The starting design is a 90-residue helical minibinder set against a DUF4878 domain-containing protein from Aeromonas cavernicola.

Target sequence: MIRGVVYFFVSSFFSSLSIASSCPAADFNSFIKIYSKDIGIQERFIMDTVEYTYLVEGELDIEEKKEEKNRAVISFPIVKTASLNDSAIISVHHDELELEIKGADDGYLMKFLFIAKNKCWYLYAIRDLSM

Starting binder: NEMERTVDEAREALEERGVEVDEELFAELREVAREAGVTNPAFIARIERKAERAVDRIAAIEDPAERLDLQRRYLNFFIRLLRFWIIAKQ

This is the structural model for those sequences.
Amino acid sequence: MIRGVVYFFVSSFFSSLSIASSCPAADFNSFIKIYSKDIGIQERFIMDTVEYTYLVEGELDIEEKKEEKNRAVISFPIVKTASLNDSAIISVHHDELELEIKGADDGYLMKFLFIAKNKCWYLYAIRDLSM
Amino acid sequence: NEMERTVDEAREALEERGVEVDEELFAELREVAREAGVTNPAFIARIERKAERAVDRIAAIEDPAERLDLQRRYLNFFIRLLRFWIIAKQ
């Protein structure tokens, strides 16, 4: 009568002991496919601080600004592929460990940079080069 | 294209106010505008508003050397801005 409950507890116990740093994929391209669609993965595979780059347009200059952001103040999802239209171009640059998203003729350009750590990849920088 | 037209109009506006234009920089700006091929109406409107402000500020300067310096600064700014757009578009 309670046989299923005992199995469920044992299964849950082993699941809760899973290595938190286990990587969801074996290669960067596969990792990015999962990362882009899963908020939990985005929250887990991020460095404690992230370098955030953005552009500031003055009257006579365009200045690149960099800030360090604690992960606690970052809003997820950080990669919003569900809100992208069909014309957006998503590029994965394996050699640079980079996810690039370009909008369709709207000046949108985002780059997400990862480092190899704990046999997986962690977000360490976001570059918002949108105009 | 529309951005090339915006460049031509800004040049014409400066000339109408008696401002001597930098031919080399305007030629470069026009070429970059052609390459950028901007069709986004919000971006074009943003550029037009800044160009209108630029013309007014340049024309308000009495000293010809200072006026030319400000013109060159604005032209280099617009060239750089359009090059950022080209990068994002690719």
């Amino acid at each position: 009568m309670i046989r299923g409950v005992v199995y469920f507890f044992v299964s849950s116990f082993f699941s809760s002991l899973s290595i938190a740093s286990s990587c969801p994929a074996a290669d960067f391209n596969s990792f990015i496919k999962i990362y882009s669609k899963d908020i939990g993965i985005q929250e887990r595979f991020i460095m404690d601080t992230v370098e955030y780059t953005y552009l500031v347009e003055g009257e006579l200059d365009i200045e690149e600004k960099k800030e360090e952001k604690n992960r606690a103040v970052i809003s997820f999802p950080i990669v919003k592929t569900a809100s992208l239209n069909d014309s957006a171009i998503i590029s994965v640059h394996h050699d640079e460990l980079e996810l690039e998203i370009k909008g369709a003729d709207d000046g949108y350009l985002m780059k997400f940079l990862f480092i190899a750590k704990n046999k997986c990849w962690y977000l360490y920088a976001i570059r918002d080069l949108s105009m | 294209n529309e951005m090339e037209r915006t460049v031509d109009e800004a040049r014409e506006a400066l000339e109408e106010r008696g401002v001597e234009v930098d031919e080399e920089l305007f030629a470069e700006l026009r070429e970059v505008a052609r390459e950028a091929g901007v069709t986004n109406p919000a971006f074009i409107a943003r550029i037009e508003r800044k160009a209108e402000r630029a013309v007014d500020r340049i024309a308000a300067i009495e000293d010809p050397a200072e006026r030319l310096d400000l013109q060159r600064r604005y032209l280099n700014f617009f060239i750089r801005l359009l090059r950022f757009w080209i990068i994002a578009k690719q």

Every structure and binding effect here is computed, and none is measured.

The binder's third helix offers R46, K50, R53 and R57 to the target's acidic E57 and E59. Its fourth helix lies across target L55, L60, I62 and M131 and reaches the loop around target D105, where binder T39 and N40 make hydrogen bonds. All mutations are in the binder, and each variant is built on the running best, initially this design.

What happens with T39Y and W85H together?

Prediction: The variant underperforms in silico. Y39 still reaches target D105, now through a backbone hydrogen bond. In helix 4, W85 lies against target D105, D106 and G107, whereas H85 only grazes G107. Losing the broad ring may be the cost, though neither mutation is tested alone.

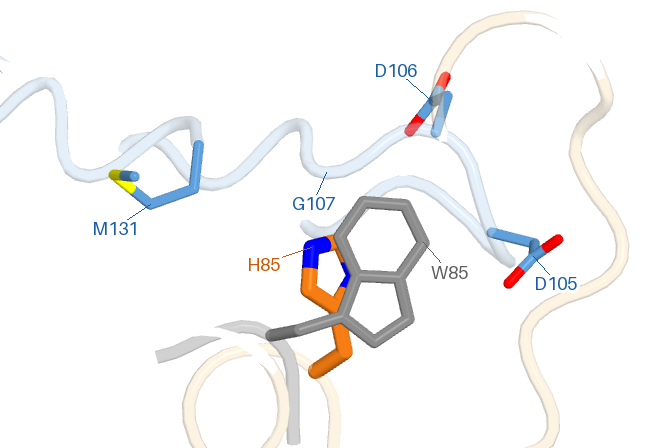
W85H near target D105, D106, G107 and M131, with the old side chain gray, the new one orange and the target's residues blue. Throughout, dashed lines are the polar contacts of just the one model drawn; the text follows the consensus of the predictions, so the two can differ.

How does the binder fare with N40H, R46Q and Q90G?

Prediction: It is far less likely to bind, by the model. The original residues hydrogen-bond to the backbone of target D105, pair with target E57 and make a backbone hydrogen bond to target K102, respectively. The variant cannot be placed reliably, so which change matters most is unclear.

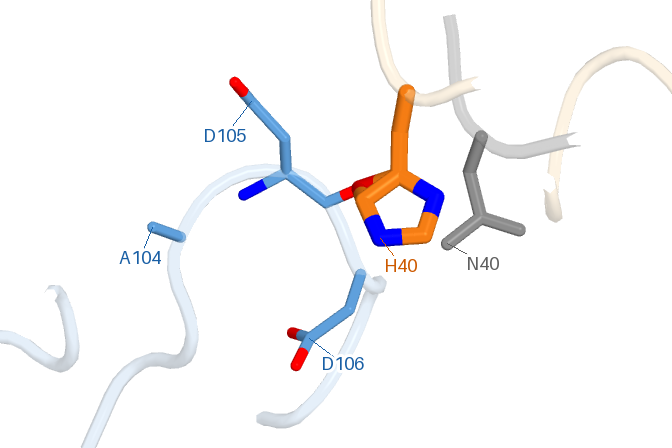
N40H beside target A104, D105 and D106.

What about N40R, F84V and W85V?

Prediction: These are expected to reduce affinity. R40 moves its hydrogen bond from target D105 to D106. V84 keeps target M131 but loses L55 and I62, and V85 makes no lasting contact. Valine seems too short to cover what the rings cover.

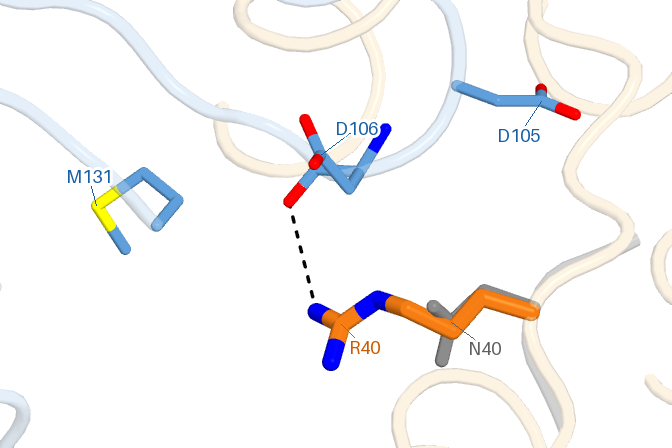
N40R near target D105, D106 and M131, with the old binder laid onto the new pose.

What do F77L and K89Q do?

Prediction: They are predicted to stabilize the complex, and both enter the running best. In helix 4, L77 gives up target E57 but keeps L60, D61 and I62, while binder L81 picks up that glutamate. Near the binder's end, Q89 hydrogen-bonds to the backbone of target D105, which lysine only brushes. Either an easier fit or the new bond could be responsible.

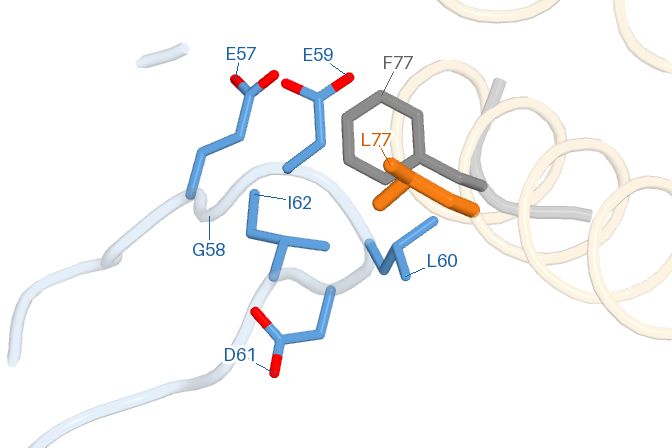
F77L against the target stretch from E57 to I62.

Where do N40L, K50N and Q89Y lead?

Prediction: Binding is predicted to be much weaker. N40 and Q89 normally bond to the backbone of target D105, and K50 pairs with target E57 and E59. No dependable pose emerges, but removing a charge and a polar amide from this acidic surface is a plausible cause.

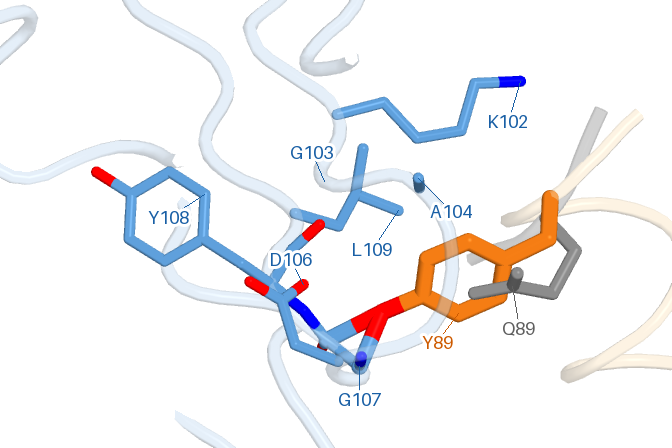
Q89Y beside target K102, A104, D106 and L109.

How does the interface respond to K50R and Y74R?

Prediction: The variant underperforms badly in silico. In the running best, K50 bonds to the backbone of target G58 and E59, while Y74 bonds to target E59 and rests on L60. The new arrangement is uncertain, but this acidic loop may need particular shapes as well as positive charge.

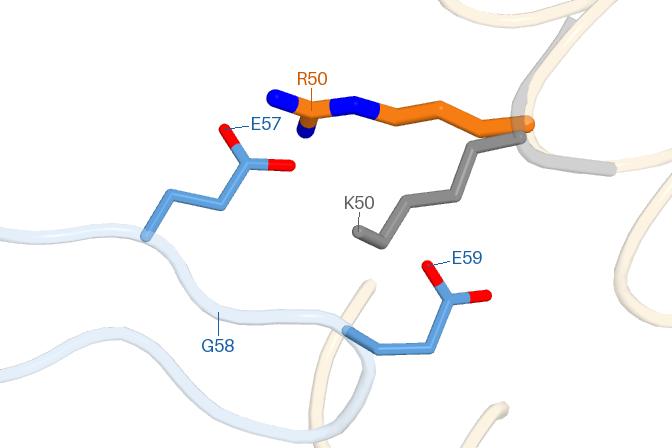
K50R near target E57, G58 and E59, with the variant laid onto the earlier pose.

What does R57F do on its own?

Prediction: It is predicted to destabilize the complex. Phenylalanine still touches target E59 from helix 3, but cannot form arginine's salt bridge. That suggests the charge is what counts here.

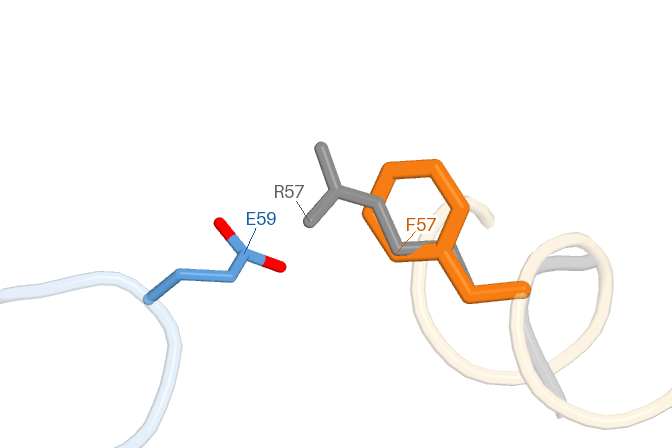
R57F next to target E59.

And R73K?

Prediction: Affinity is expected to stay about the same, and the running best keeps R73. Both side chains lean on target L60 from helix 4, probably through their similar hydrocarbon stems.

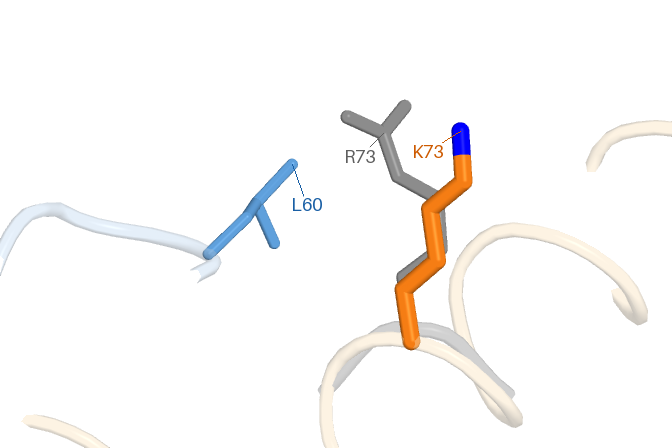
R73K next to target L60.

What follows from Y74L?

Prediction: The variant is predicted to bind more weakly. Leucine retains target L60 but loses E59, and binder K50 also loses its bonds to target G58 and E59. Tyrosine may therefore steady the loop for a neighbour as well as gripping it directly.

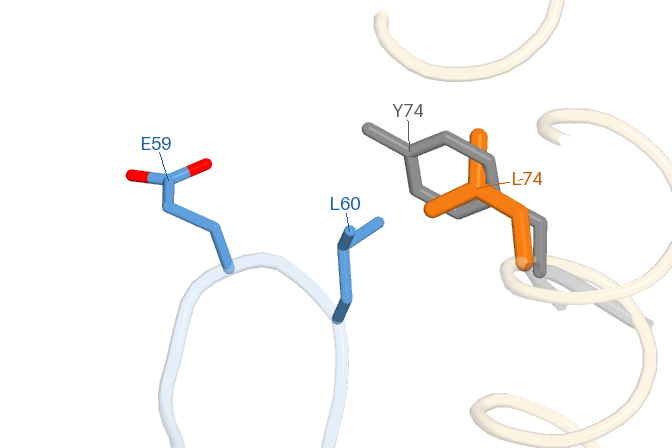
Y74L beside target E59 and L60.

What is the effect of F84Y?

Prediction: It is expected to enhance affinity, and it joins the running best. The ring stays against target L55, I62 and M131, and the added hydroxyl hydrogen-bonds to target E64. The gain likely comes from reaching a polar partner at the edge of a nonpolar patch without sacrificing any packing.

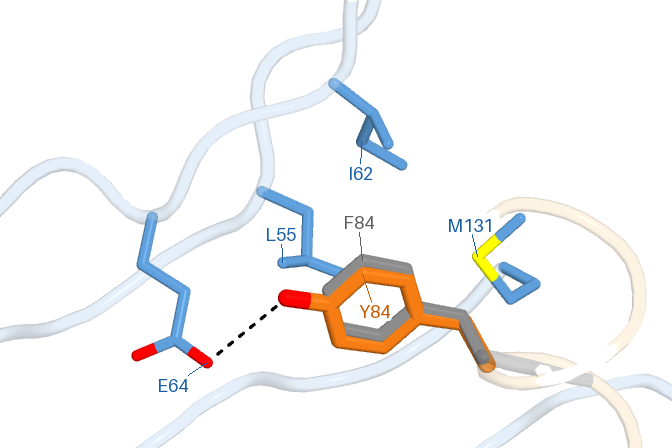
F84Y among target L55, I62, E64 and M131.

How do T39I, R46Y and I87D play out?

Prediction: Together they are predicted to destabilize the complex severely. I39 lets go of target D105, and Y46 replaces the salt bridge to target E57 with a hydrogen bond. Binder K50 loses its bonds to target G58 and E59, while D87 keeps isoleucine's backbone bond to target K102. Weakened polar anchoring seems the likeliest explanation.

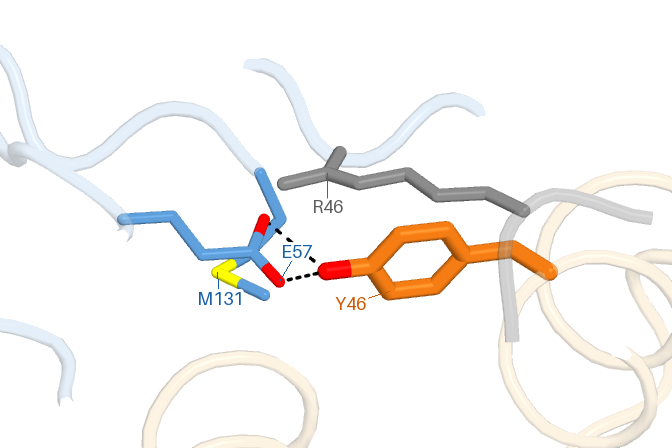
R46Y near target E57 and M131.

What if the binder takes L77E, Y84A and W85D?

Prediction: By the model, it becomes much less likely to bind. These helix 4 positions ordinarily cover target L60, I62, M131 and the D105 loop. There is no trustworthy pose, but the mutations remove nonpolar surface and could set acids against target D61, D105 and D106.

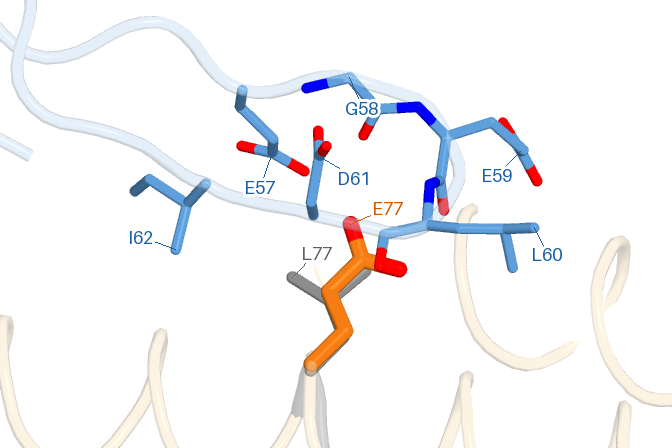
L77E along target E57 to I62, with the variant laid onto the earlier pose.

What comes of Y74Q, R80E and L81Y?

Prediction: They are expected to reduce affinity sharply. Beforehand, Y74 holds target E59 and L60, R80 bonds to the backbone of target I62, and L81 nestles among target E57, I62 and M131. With no settled structure, lost bonds, repulsion and crowding all remain possible.

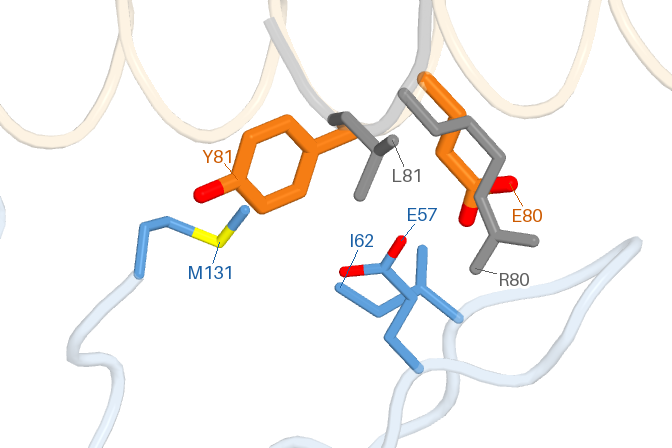
L81Y and R80E near target E57, I62 and M131, with the variant laid onto the earlier pose.

How about N40R with Y84H?

Prediction: This pair underperforms by a wide margin in silico. R40 touches target D106 but loses the bond to D105. H84 keeps only target M131, giving up L55, I62 and E64. As with valine, a smaller residue at 84 appears to cover too little, although N40R accompanies both mutations.

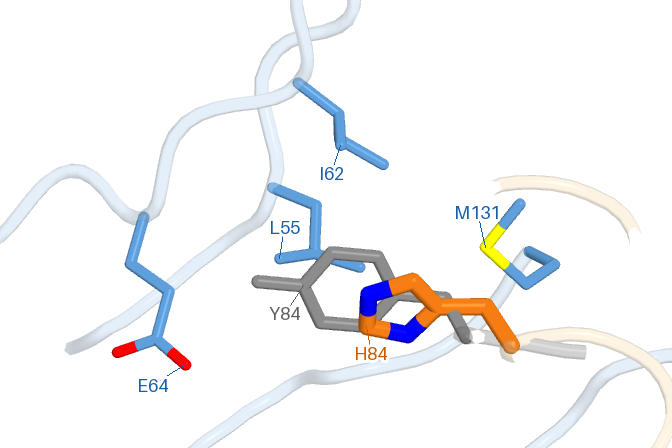
Y84H among target L55, I62, E64 and M131.

What do L70A and I87N bring?

Prediction: The variant is predicted to bind far more weakly. At opposite ends of helix 4, L70 meets target L60 and I87 makes its backbone bond to target K102. Both mutations shed nonpolar bulk, but the placement is too uncertain for contacts to explain the result.

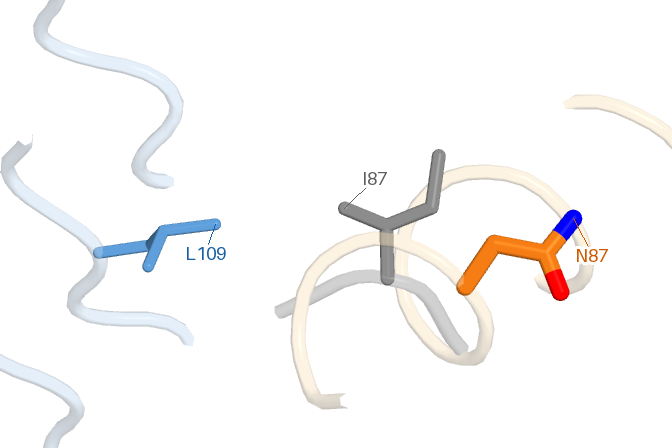
I87N beside target L109.

What does L81A do alone?

Prediction: It is predicted to destabilize the complex greatly. Alanine loses target E57 and scarcely reaches I62 and M131, and binder K50 loses its bonds to target E59. Leucine probably fills a central space whose emptying loosens nearby contacts.

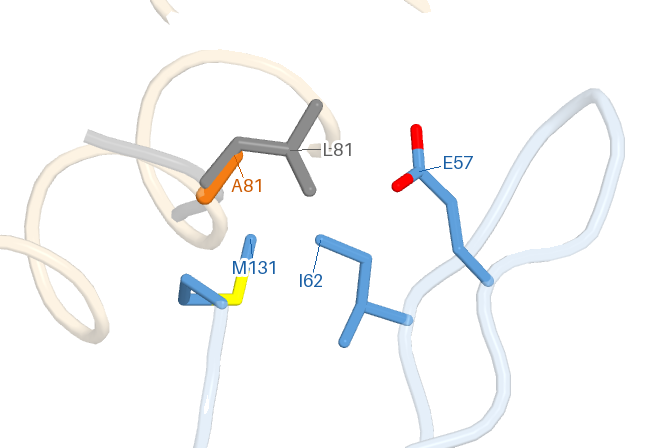
L81A facing target E57, I62 and M131.

Does E9R change anything?

Prediction: It performs about equally in silico and is not carried forward. Neither residue engages the target from helix 1, which may be why a charge reversal is tolerated.

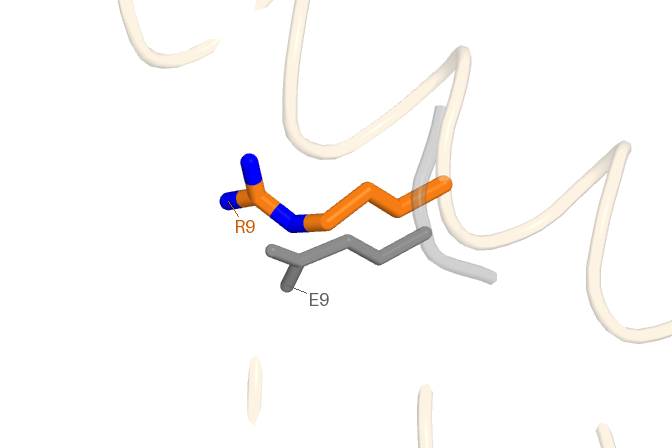
E9R, with no target residue close enough to draw.

What happens with E28L, A51M and I87E?

Prediction: The variant is predicted to bind more tightly and becomes the running best. Positions 28 and 51, in helices 2 and 3, make no lasting target contact before or after. E87 keeps the backbone bond to target K102, rests on target L109 and forms a salt bridge with target K111, despite the like charge of target E100 nearby.

The binder's tail also shifts: Q89 trades target D105 for K102, and Q90 gains target S87 and I89. Binder K50 loses its salt bridge to target E59. E87 is a tempting explanation, but no variant separates it from its companions.

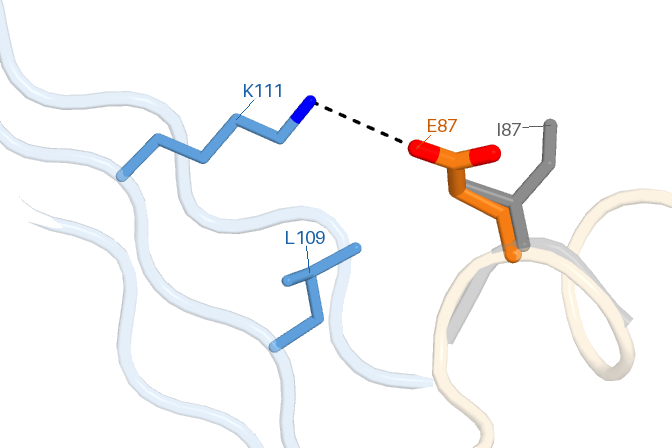
I87E beside target L109 and K111.

The overall best carries E28L, A51M, F77L, F84Y, I87E and K89Q. It far outperforms the starting design in silico, and its interface is modelled with confidence.

Final binder: NEMERTVDEAREALEERGVEVDEELFALLREVAREAGVTNPAFIARIERKMERAVDRIAAIEDPAERLDLQRRYLNLFIRLLRYWIEAQQ

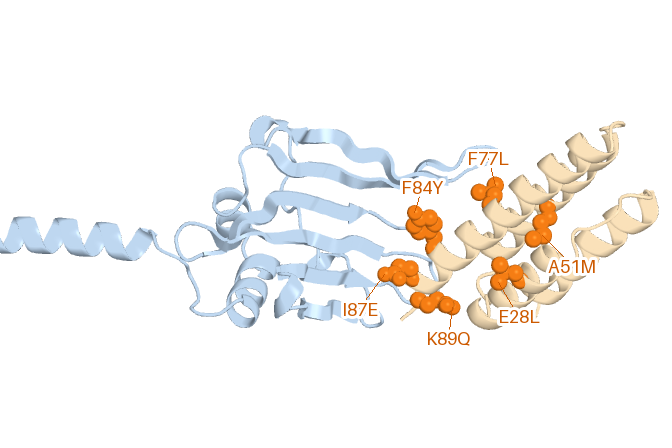
The whole final complex, with the target pale blue, the binder pale orange and the side chains that differ from the start as orange spheres.

So what does this target want from a binder? The predictions favor a largely nonpolar face on helix 4: leucines at 70, 77 and 81 over target L60, I62 and M131, and tryptophan at 85 against the target's D105 loop. They favor tyrosines at 74 and 84, which combine packing with hydrogen bonds to target E59 and E64.

Around that face, they favor positive residues at binder 46, 50, 53 and 57 opposite target E57 and E59, small hydrogen-bonding residues at 39 and 40, and possibly glutamate at 87 for target K111. Single mutations give the clearest support at binder 57, 74, 81 and 84. The predictions argue against shrinking the central side chains, putting acids on the nonpolar face, or trading salt bridges for neutral rings.